Q: The target is dTTP/UTP pyrophosphatase from Gammaproteobacteria.

Target sequence: MAMPDATTDAPEPPLIRLASASPRRRQLLAGVGVTAEVRPVDLDETPRPGEAPEAYVRRLSEEKARAGAVGSALPTLGSDTAVVCDDAILGKPRDREHAAAMLRSLSGRSHRVLTAVAVTGPAGLLSTCVTTRVWLREITDAEIAAYWATGEPVDKAGGYAIQGRAALFVSRLEGSHSAVVGLPLFETAELLARQGVPLWNRAMS

Starting minibinder: GIIAVEVDGRIYRQPIPDEVAGALSDAEYRRTRELLRQIVRLFLRVFDDIADREMSRLLRQLRQINPGLLEVAYPLLNEIAQ

Predicted structure:
């Protein structure tokens, strides 16, 4: 009678393909045991004239997922995030003055962060868009200047990073914290489960 | 062959298909190494939100040199991601 091999360590093959170079998205997935093959795509991310913010992030997430899936049977995840204030998408700051203007526009009030997720797979293309409302306290001009000096806002949509030094400005959040970081983990897990991805059969790596 | 790049004191190595390597001029080979260094450096940044747009631009430049270079870039990124 053959004994089972109790010492075999199987390699951990990717469960999905991630159509993003975002280290935060990769790290969020890894933190919940989802191993991903990284496949960033070559897409034009320019908003269309008159495109509403939700339509924009949904379209980009779906286009990334479709483009990333080429040549693979793995379920493929695409995502996009927009910081929205007064119905306008805030991109990354062009310079110090633009970053200050963006933070002043967010100061003392709430804004939305929209994160869309799309996943290809046996169930077809599944997608969702998660809206999170974020409140910032009033931020003084001195604090805005000090924040810019850290270097943190230079490449951040809306001019701030919730998981960094700007956490000191955030007074309240309603929605998905992981969506504001880069990927709504609860909603993502639901889409992955619908694509047949085994979320609870693996040890965390 | 093997193509190698150094980023932040670490050397990253990846096989390059013979047909792709053979199609590159010396100048294209040097530019490929420079682009791969930029791709690796971008991928290693932990607190950078520009990843998808900038990565898309760098991958496009590799593809313009030779589409087969994407078969070097993607395995390299996945080796780093592990």
């Amino acid at each position: 009678m053959a004994m089972p091999d109790a010492t075999t360590d199987a390699p951990e093959p990717p469960l999905i393909r991630l159509a993003s170079a975002s280290p935060r998205r990769r790290q969020l997935l890894a933190g919940v045991g989802v191993t991903a093959e990284v496949r960033p795509v070559d897409l034009d991310e320019t908003p269309r004239p008159g495109e509403a913010p939700e339509a924009y992030v949904r379209r980009l997430s779906e286009e990334k997922a479709r483009a990333g899936a080429v040549g693979s049977a793995l379920p493929t995840l695409g995502s996009d995030t927009a910081v929205v204030c007064d119905d306008a998408i805030l991109g990354k700051p062009r310079d110090r003055e633009h970053a200050a203007a963006m933070l002043r526009s967010l100061s003392g009030r709430s804004h939305r962060v929209l994160t869309a997720v799309a996943v290809t797979g046996p169930a077809g293309l599944l997608s969702t868009c998660v809206t999170t409302r974020v409140w910032l306290r009033e931020i003084t001009d001195a604090e805005i200047a000090a924040y810019w000096a850290t270097g943190e806002p230079v490449d951040k949509a809306g001019g701030y990073a919730i998981q960094g030094r700007a956490a000191l400005f955030v007074s309240r959040l309603e929605g998905s914290h992981s969506a504001v970081v880069g990927l709504p983990l609860f909603e993502t897990a639901e889409l992955l489960a619908r694509q047949g991805v085994p979320l609870w059969n693996r040890a965390m790596s | 062959g093997i193509i190698a790049v150094e980023v932040d004191g670490r050397i990253y190595r990846q096989p390059i298909p013979d047909e792709v390597a053979g199609a590159l001029s010396d100048a294209e080979y040097r530019r490929t190494r420079e682009l791969l260094r930029q791709i690796v450096r971008l991928f290693l940044r932990v607190f950078d939100d520009i990843a998808d747009r900038e990565m898309s631009r760098l991958l496009r430049q590799l593809r313009q040199i030779n589409p087969g270079l994407l078969e070097v870039a993607y395995p390299l990124l996945n080796e780093i991601a592990q």

A: All structures and changes in binding here are predictions, not measurements.

Q: What does the binder mutation p.Asp52Gly do in the first round?

A: It is expected to hurt, so the starting design remains the running best. Binder Asp52, in helix 3, forms salt bridges with target Arg25 and Lys64, plus hydrogen bonds to target Ser20 and the Ala21 backbone. Glycine has no side chain to supply these, which probably explains the decline, though the mutant cannot be placed reliably.

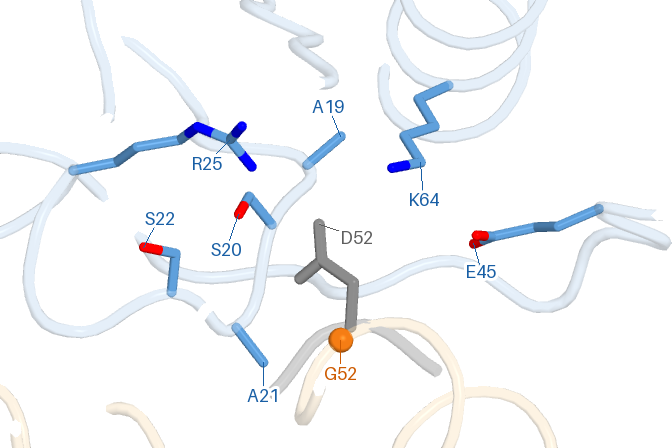
The p.Asp52Gly site, with the old side chain gray, the new residue orange, and target residues including Ser20, Arg25 and Lys64 blue. Throughout, dashed lines are the polar contacts of just the one model drawn; the text goes by what most predictions agree on, which may be fewer bonds.

Q: How about p.Val46Glu?

A: This ranks better and becomes the running best. Val46, in the binder loop before helix 3, only grazes target Pro23 and Arg24, whereas glutamate forms a salt bridge with that arginine. A negative charge seems to suit this basic patch.

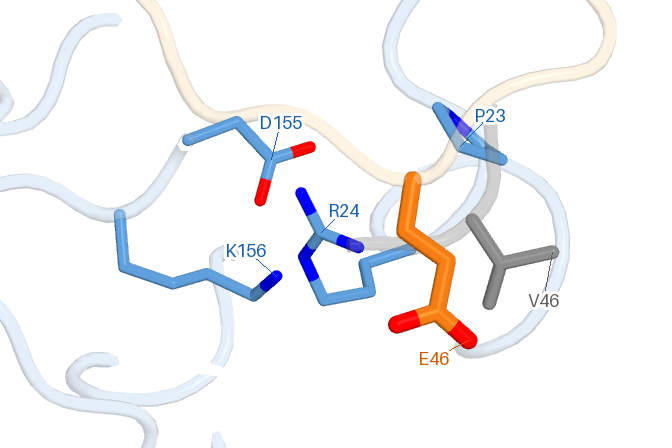
Mutation p.Val46Glu near target Pro23, Arg24 and Lys156, with the old binder overlaid on the new pose.

Q: What happens with p.Ser56Phe?

A: The variant is expected to be a far weaker binder and is dropped. From helix 3, binder Ser56 hydrogen-bonds to target Asp42 and the backbone of Val41 and Leu43. Phenylalanine lacks the hydroxyl and is probably too bulky so near the target's main chain, although there is no dependable structure to confirm a clash.

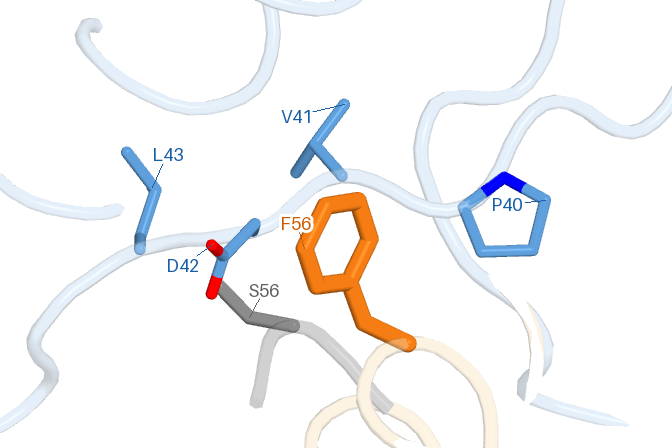
Mutation p.Ser56Phe beside target Val41, Asp42 and Leu43.

Q: And p.Arg63Met?

A: It ranks about the same, and the running best stands. Binder Arg63, further along helix 3, forms a salt bridge with target Asp42, which neutral methionine merely brushes. The bridge from binder Glu46 to target Arg24 also disappears, so neither pairing looks essential.

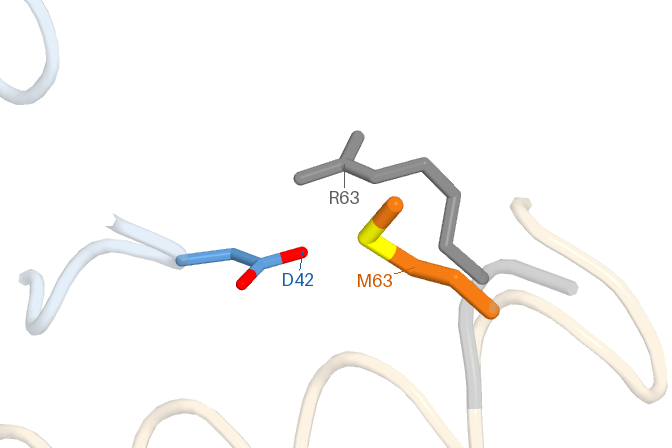
Mutation p.Arg63Met with target Asp42.

Q: What does p.Asp49Ile do?

A: Little change is expected, so it is not kept. Binder Asp49, in the loop, lightly touches target Arg25 and Thr81, while isoleucine rests against target Thr81 and Ala157. Elsewhere, binder Glu71 gains a salt bridge to target Arg39, and binder Ser56 loses its hydrogen bond to target Asp42. The gains and losses may cancel.

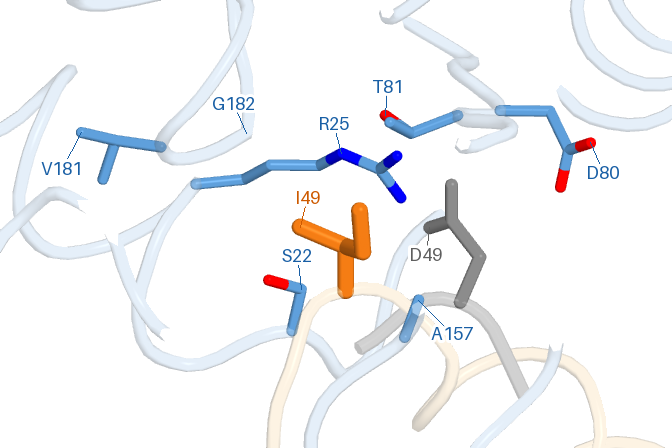
Mutation p.Asp49Ile among target Arg25, Thr81 and Ala157.

Q: And p.Asp49Asn, at the same position?

A: Again the ranking holds level, and aspartate stays. Asparagine, similar in shape but uncharged, makes only glancing contact with target Arg25 and Ala157. This design apparently depends little on a charge there.

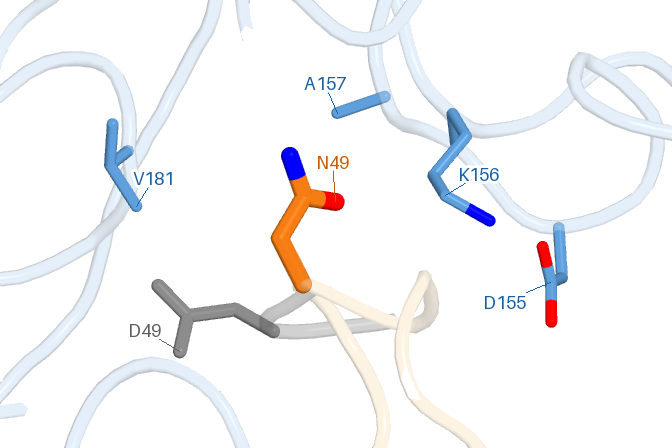
Mutation p.Asp49Asn near target Asp155, Lys156 and Ala157, with the old binder superimposed on the new pose.

Q: How does p.Arg63Asn fare?

A: It is expected neither to help nor to hurt, and arginine remains. The shorter asparagine gives up the salt bridge to target Asp42 and finds no lasting contact. As with methionine, the bridge appears dispensable, perhaps because binder Arg60 also pairs with that aspartate.

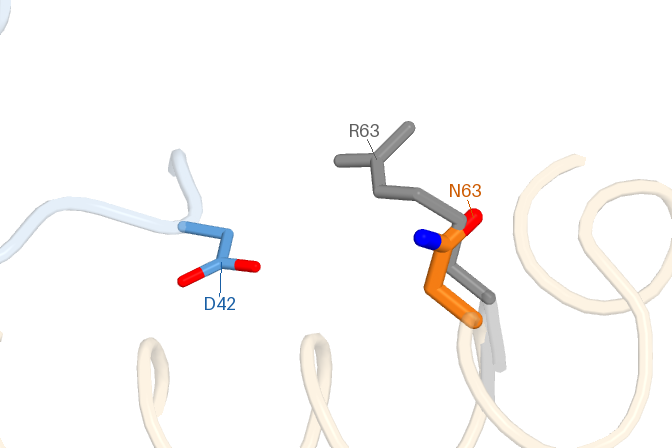
Mutation p.Arg63Asn with target Asp42.

Q: What comes of p.Arg60Lys/p.Tyr74Glu?

A: The pair ranks far worse and is discarded. Binder Arg60 bridges to target Asp42 and hydrogen-bonds to the target's Leu43 backbone. Binder Tyr74, in helix 4, lies against target Arg39 and Pro40, hydrogen-bonding to the proline's backbone. Trading that ring for a carboxylate is chemically the harsher change, but the mutant's placement is uncertain and this round cannot separate the two mutations.

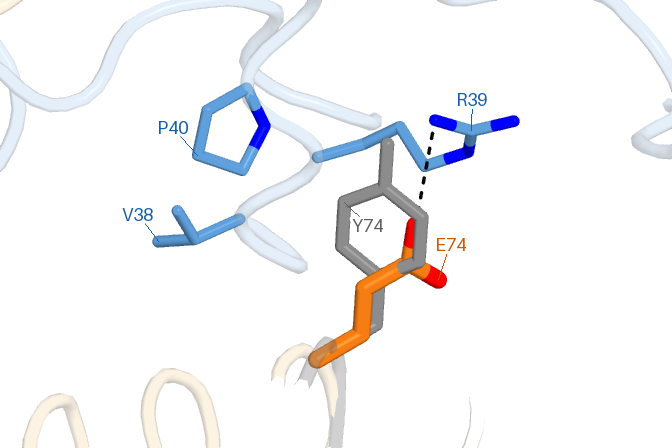
Mutation p.Tyr74Glu beside target Val38, Arg39 and Pro40.

Q: What about p.Leu59Val?

A: Predicted binding is about the same, leaving the running best in place. Binder Leu59, in helix 3, sits against target Pro40; the smaller valine just skims target Pro40 and Asp42. Binder Asp49 replaces Glu46 as the partner of target Arg24, and binder Ser56 loses its hydrogen bond to target Asp42, without evident net cost.

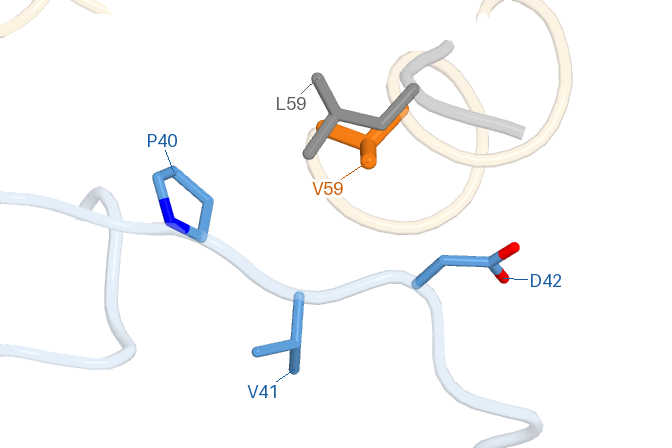
Mutation p.Leu59Val near target Pro40, Val41 and Asp42.

Q: And the combination p.Leu59Val/p.Leu77Ile?

A: This also ranks level and is not carried forward. Valine again makes light contact, while isoleucine at binder position 77, in helix 4, keeps leucine's contact with target Pro40 and adds target Val38. Backbone hydrogen bonds appear from binder Asp48 to target Asp155 and from binder Ala81 to target Arg26. The patch seems to tolerate modest aliphatic swaps.

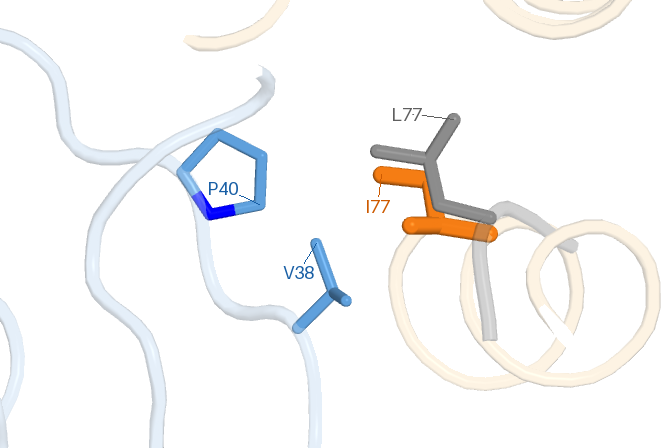
Mutation p.Leu77Ile with target Val38 and Pro40.

Q: What is the effect of p.Phe43Leu?

A: A weaker binder is expected, so phenylalanine stays. From helix 2, binder Phe43 nestles against target Ala21, Arg26 and Val38; leucine scarcely reaches the alanine. Binder Ala81 gains a backbone hydrogen bond to target Arg26, while binder Glu46 loses its salt bridge. Leucine is hydrophobic too, but probably cannot cover the same surface.

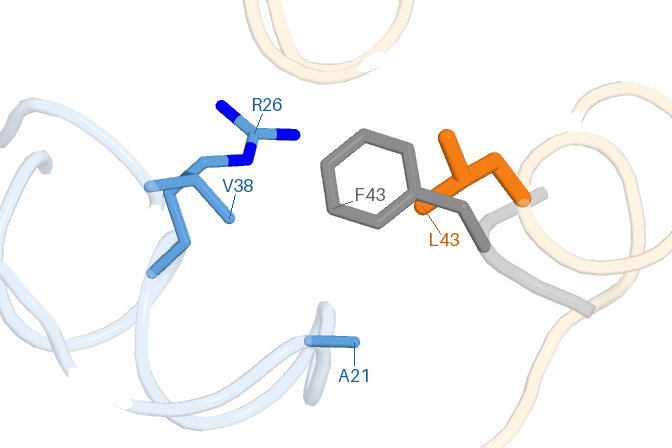
Mutation p.Phe43Leu among target Ala21, Arg26 and Val38.

Q: How does p.Asp48Gln compare?

A: It ranks worse than the running best and is set aside. In the binder loop, Asp48 leans on target Lys156, whereas glutamine leans on target Asp155. Binder Glu46 loses its bridge to target Arg24, and binder Asp52 gains packing against target Lys64. That bridge has vanished harmlessly before, so these contacts do not clearly explain the result.

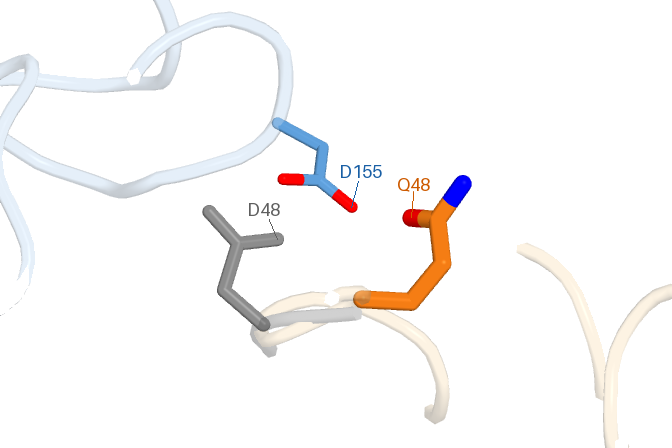
Mutation p.Asp48Gln by target Asp155, with the old binder overlaid on the new pose.

Q: What about p.Phe43His?

A: It is expected to hurt and is not adopted. Histidine only brushes target Ala21, Pro23 and Arg26, and binder Tyr74 loses its hydrogen bond to the target's Pro40 backbone. Taken with leucine, this smaller, more polar ring suggests that the site needs both breadth and hydrophobicity.

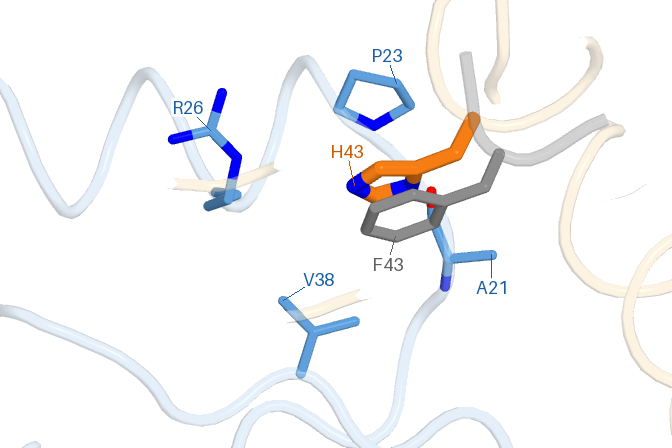
Mutation p.Phe43His among target Ala21, Pro23, Arg26 and Val38.

Q: Where does p.Ile50Asp land?

A: This variant is expected to be a stronger binder and takes over as the running best, retaining Glu46. Binder Ile50, in the loop, hardly meets target Lys92; aspartate settles against it and forms a salt bridge, a plausible source of the gain. Binder Ala51 and Asp52 also gain packing against target Ala21 and Lys64, respectively, while binder Glu46 loses its bridge and binder Ala81 its packing against target Arg26.

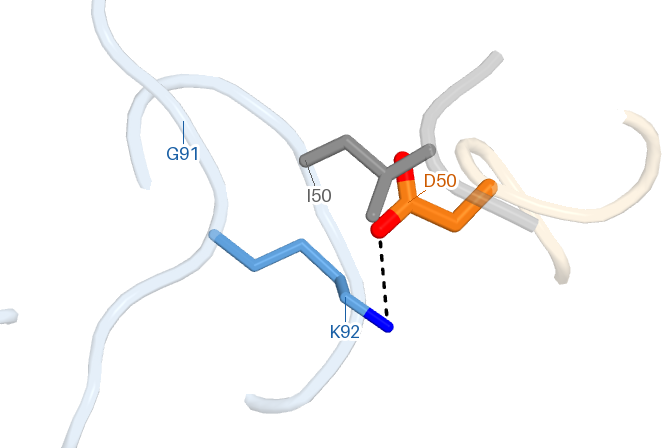
Mutation p.Ile50Asp beside target Gly91 and Lys92.

Q: What happens in the round with p.Arg45Asn/p.Asp48Asn?

A: The pair ranks better, and both mutations join the running best. Binder Arg45 only grazes target Pro23, but Asn45 hydrogen-bonds to target Asp155. Binder Asn48 lies against that same aspartate, which Asp48 hardly touches in the preceding design. Nearby, binder Glu46 gains a hydrogen bond to target Gln27, and binder Asp49 bridges to target Lys156 and contacts Ala157. Removing a negative charge near target Asp155 may let the loop settle, but neutral glutamine at position 48 ranks worse in its own round, and neither asparagine can be credited alone.

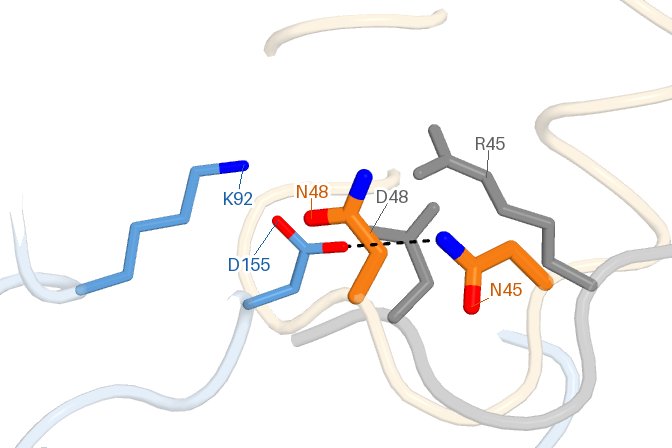
Mutations p.Arg45Asn/p.Asp48Asn with target Lys92 and Asp155.

Q: And p.Phe47Lys/p.Ser56Leu?

A: Together they are expected to hurt greatly, and neither is kept. Binder Phe47, in the loop, rests on target Glu152 and Lys156, while binder Ser56 hydrogen-bonds to target Asp42 and the Leu43 backbone. No trustworthy arrangement emerges for the mutant. Crowding at position 56 would agree with the phenylalanine result there, but losing the ring at position 47 could matter too.

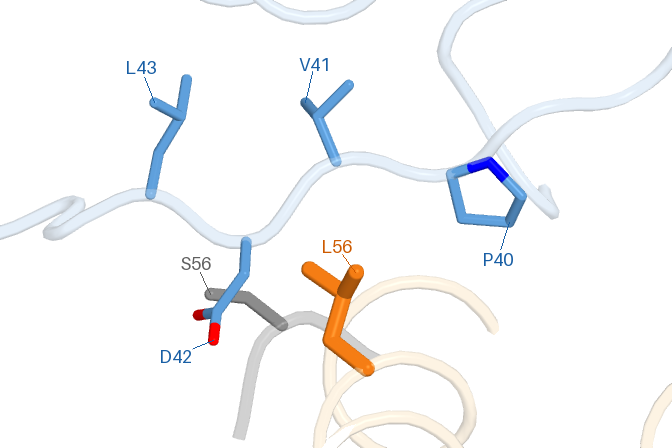
Mutation p.Ser56Leu beside target Val41, Asp42 and Leu43.

Q: What does p.Arg60Lys do alone?

A: The ranking is essentially unchanged, so arginine stays. Lysine still lies against target Asp42, though without the salt bridge. This points toward p.Tyr74Glu as the damaging part of the earlier pair, with the caution that the binder's loop now differs.

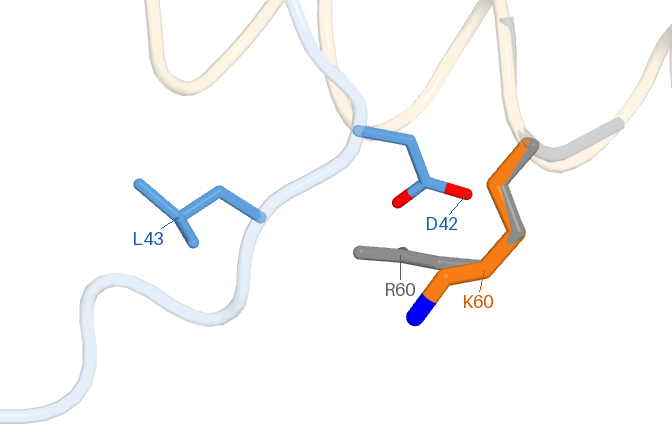
Mutation p.Arg60Lys near target Asp42 and Leu43.

Q: How does p.Glu46Lys turn out?

A: It is expected to give a weaker binder, so the running best keeps glutamate. Lysine preserves the backbone hydrogen bond to target Arg24 but loses the hydrogen bond to target Gln27. Binder Asn45 also loses its bond to target Asp155, and target Lys156 loses its packing with binder Phe47 and its bridge to binder Asp49. A positive charge beside this basic patch may unsettle the whole loop.

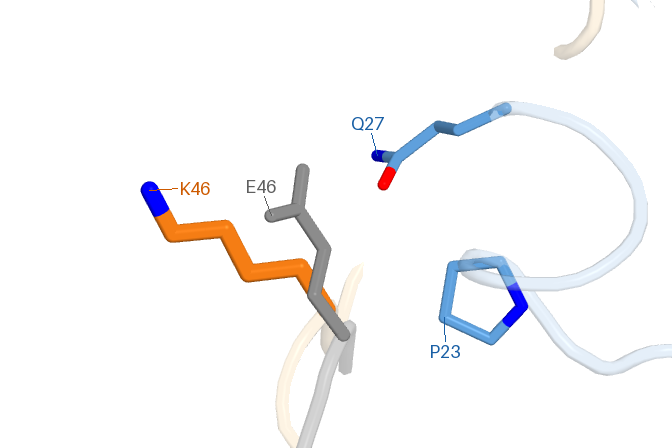
Mutation p.Glu46Lys near target Pro23 and Gln27.

Q: Which design is best overall?

A: The one carrying p.Arg45Asn/p.Val46Glu/p.Asp48Asn/p.Ile50Asp, all in one loop. It ranks far better than the start, and its interface is predicted with confidence.

Its sequence: GIIAVEVDGRIYRQPIPDEVAGALSDAEYRRTRELLRQIVRLFLNEFNDDADREMSRLLRQLRQINPGLLEVAYPLLNEIAQ

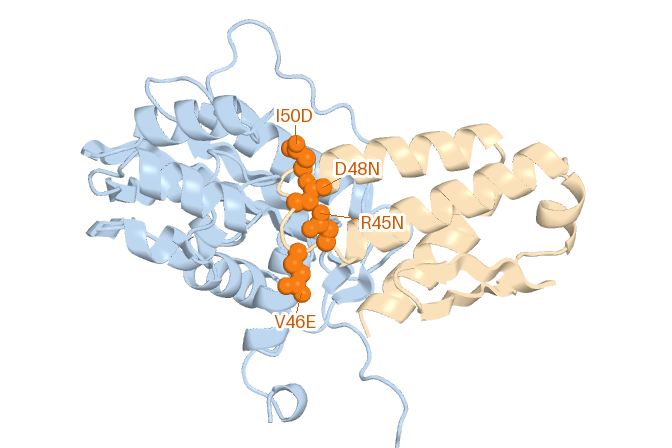
The whole final complex, with the target pale blue, the binder pale orange and side chains that differ from the start as orange spheres.

Q: What does this target want from a binder?

A: The predictions favor a broad hydrophobic ring at binder position 43, against target Ala21, Arg26 and Val38; aspartate at 52, for target Arg25 and Lys64; and a small hydrogen-bonding serine at 56, beside target Asp42. Binder Tyr74 and Phe47 look worth keeping, though each is changed only alongside another mutation.

In the binder loop, they favor acidic residues at 46 and 50, near target Arg24 and Lys92, although neither retains its salt bridge in the final model, together with asparagines at 45 and 48 facing target Asp155. Binder positions 49, 59, 60, 63 and 77 tolerate the substitutions tried. The predictions argue against bulk at 56, glycine at 52, smaller or more polar residues at 43, lysine at 46, glutamine at 48 and probably glutamate at 74.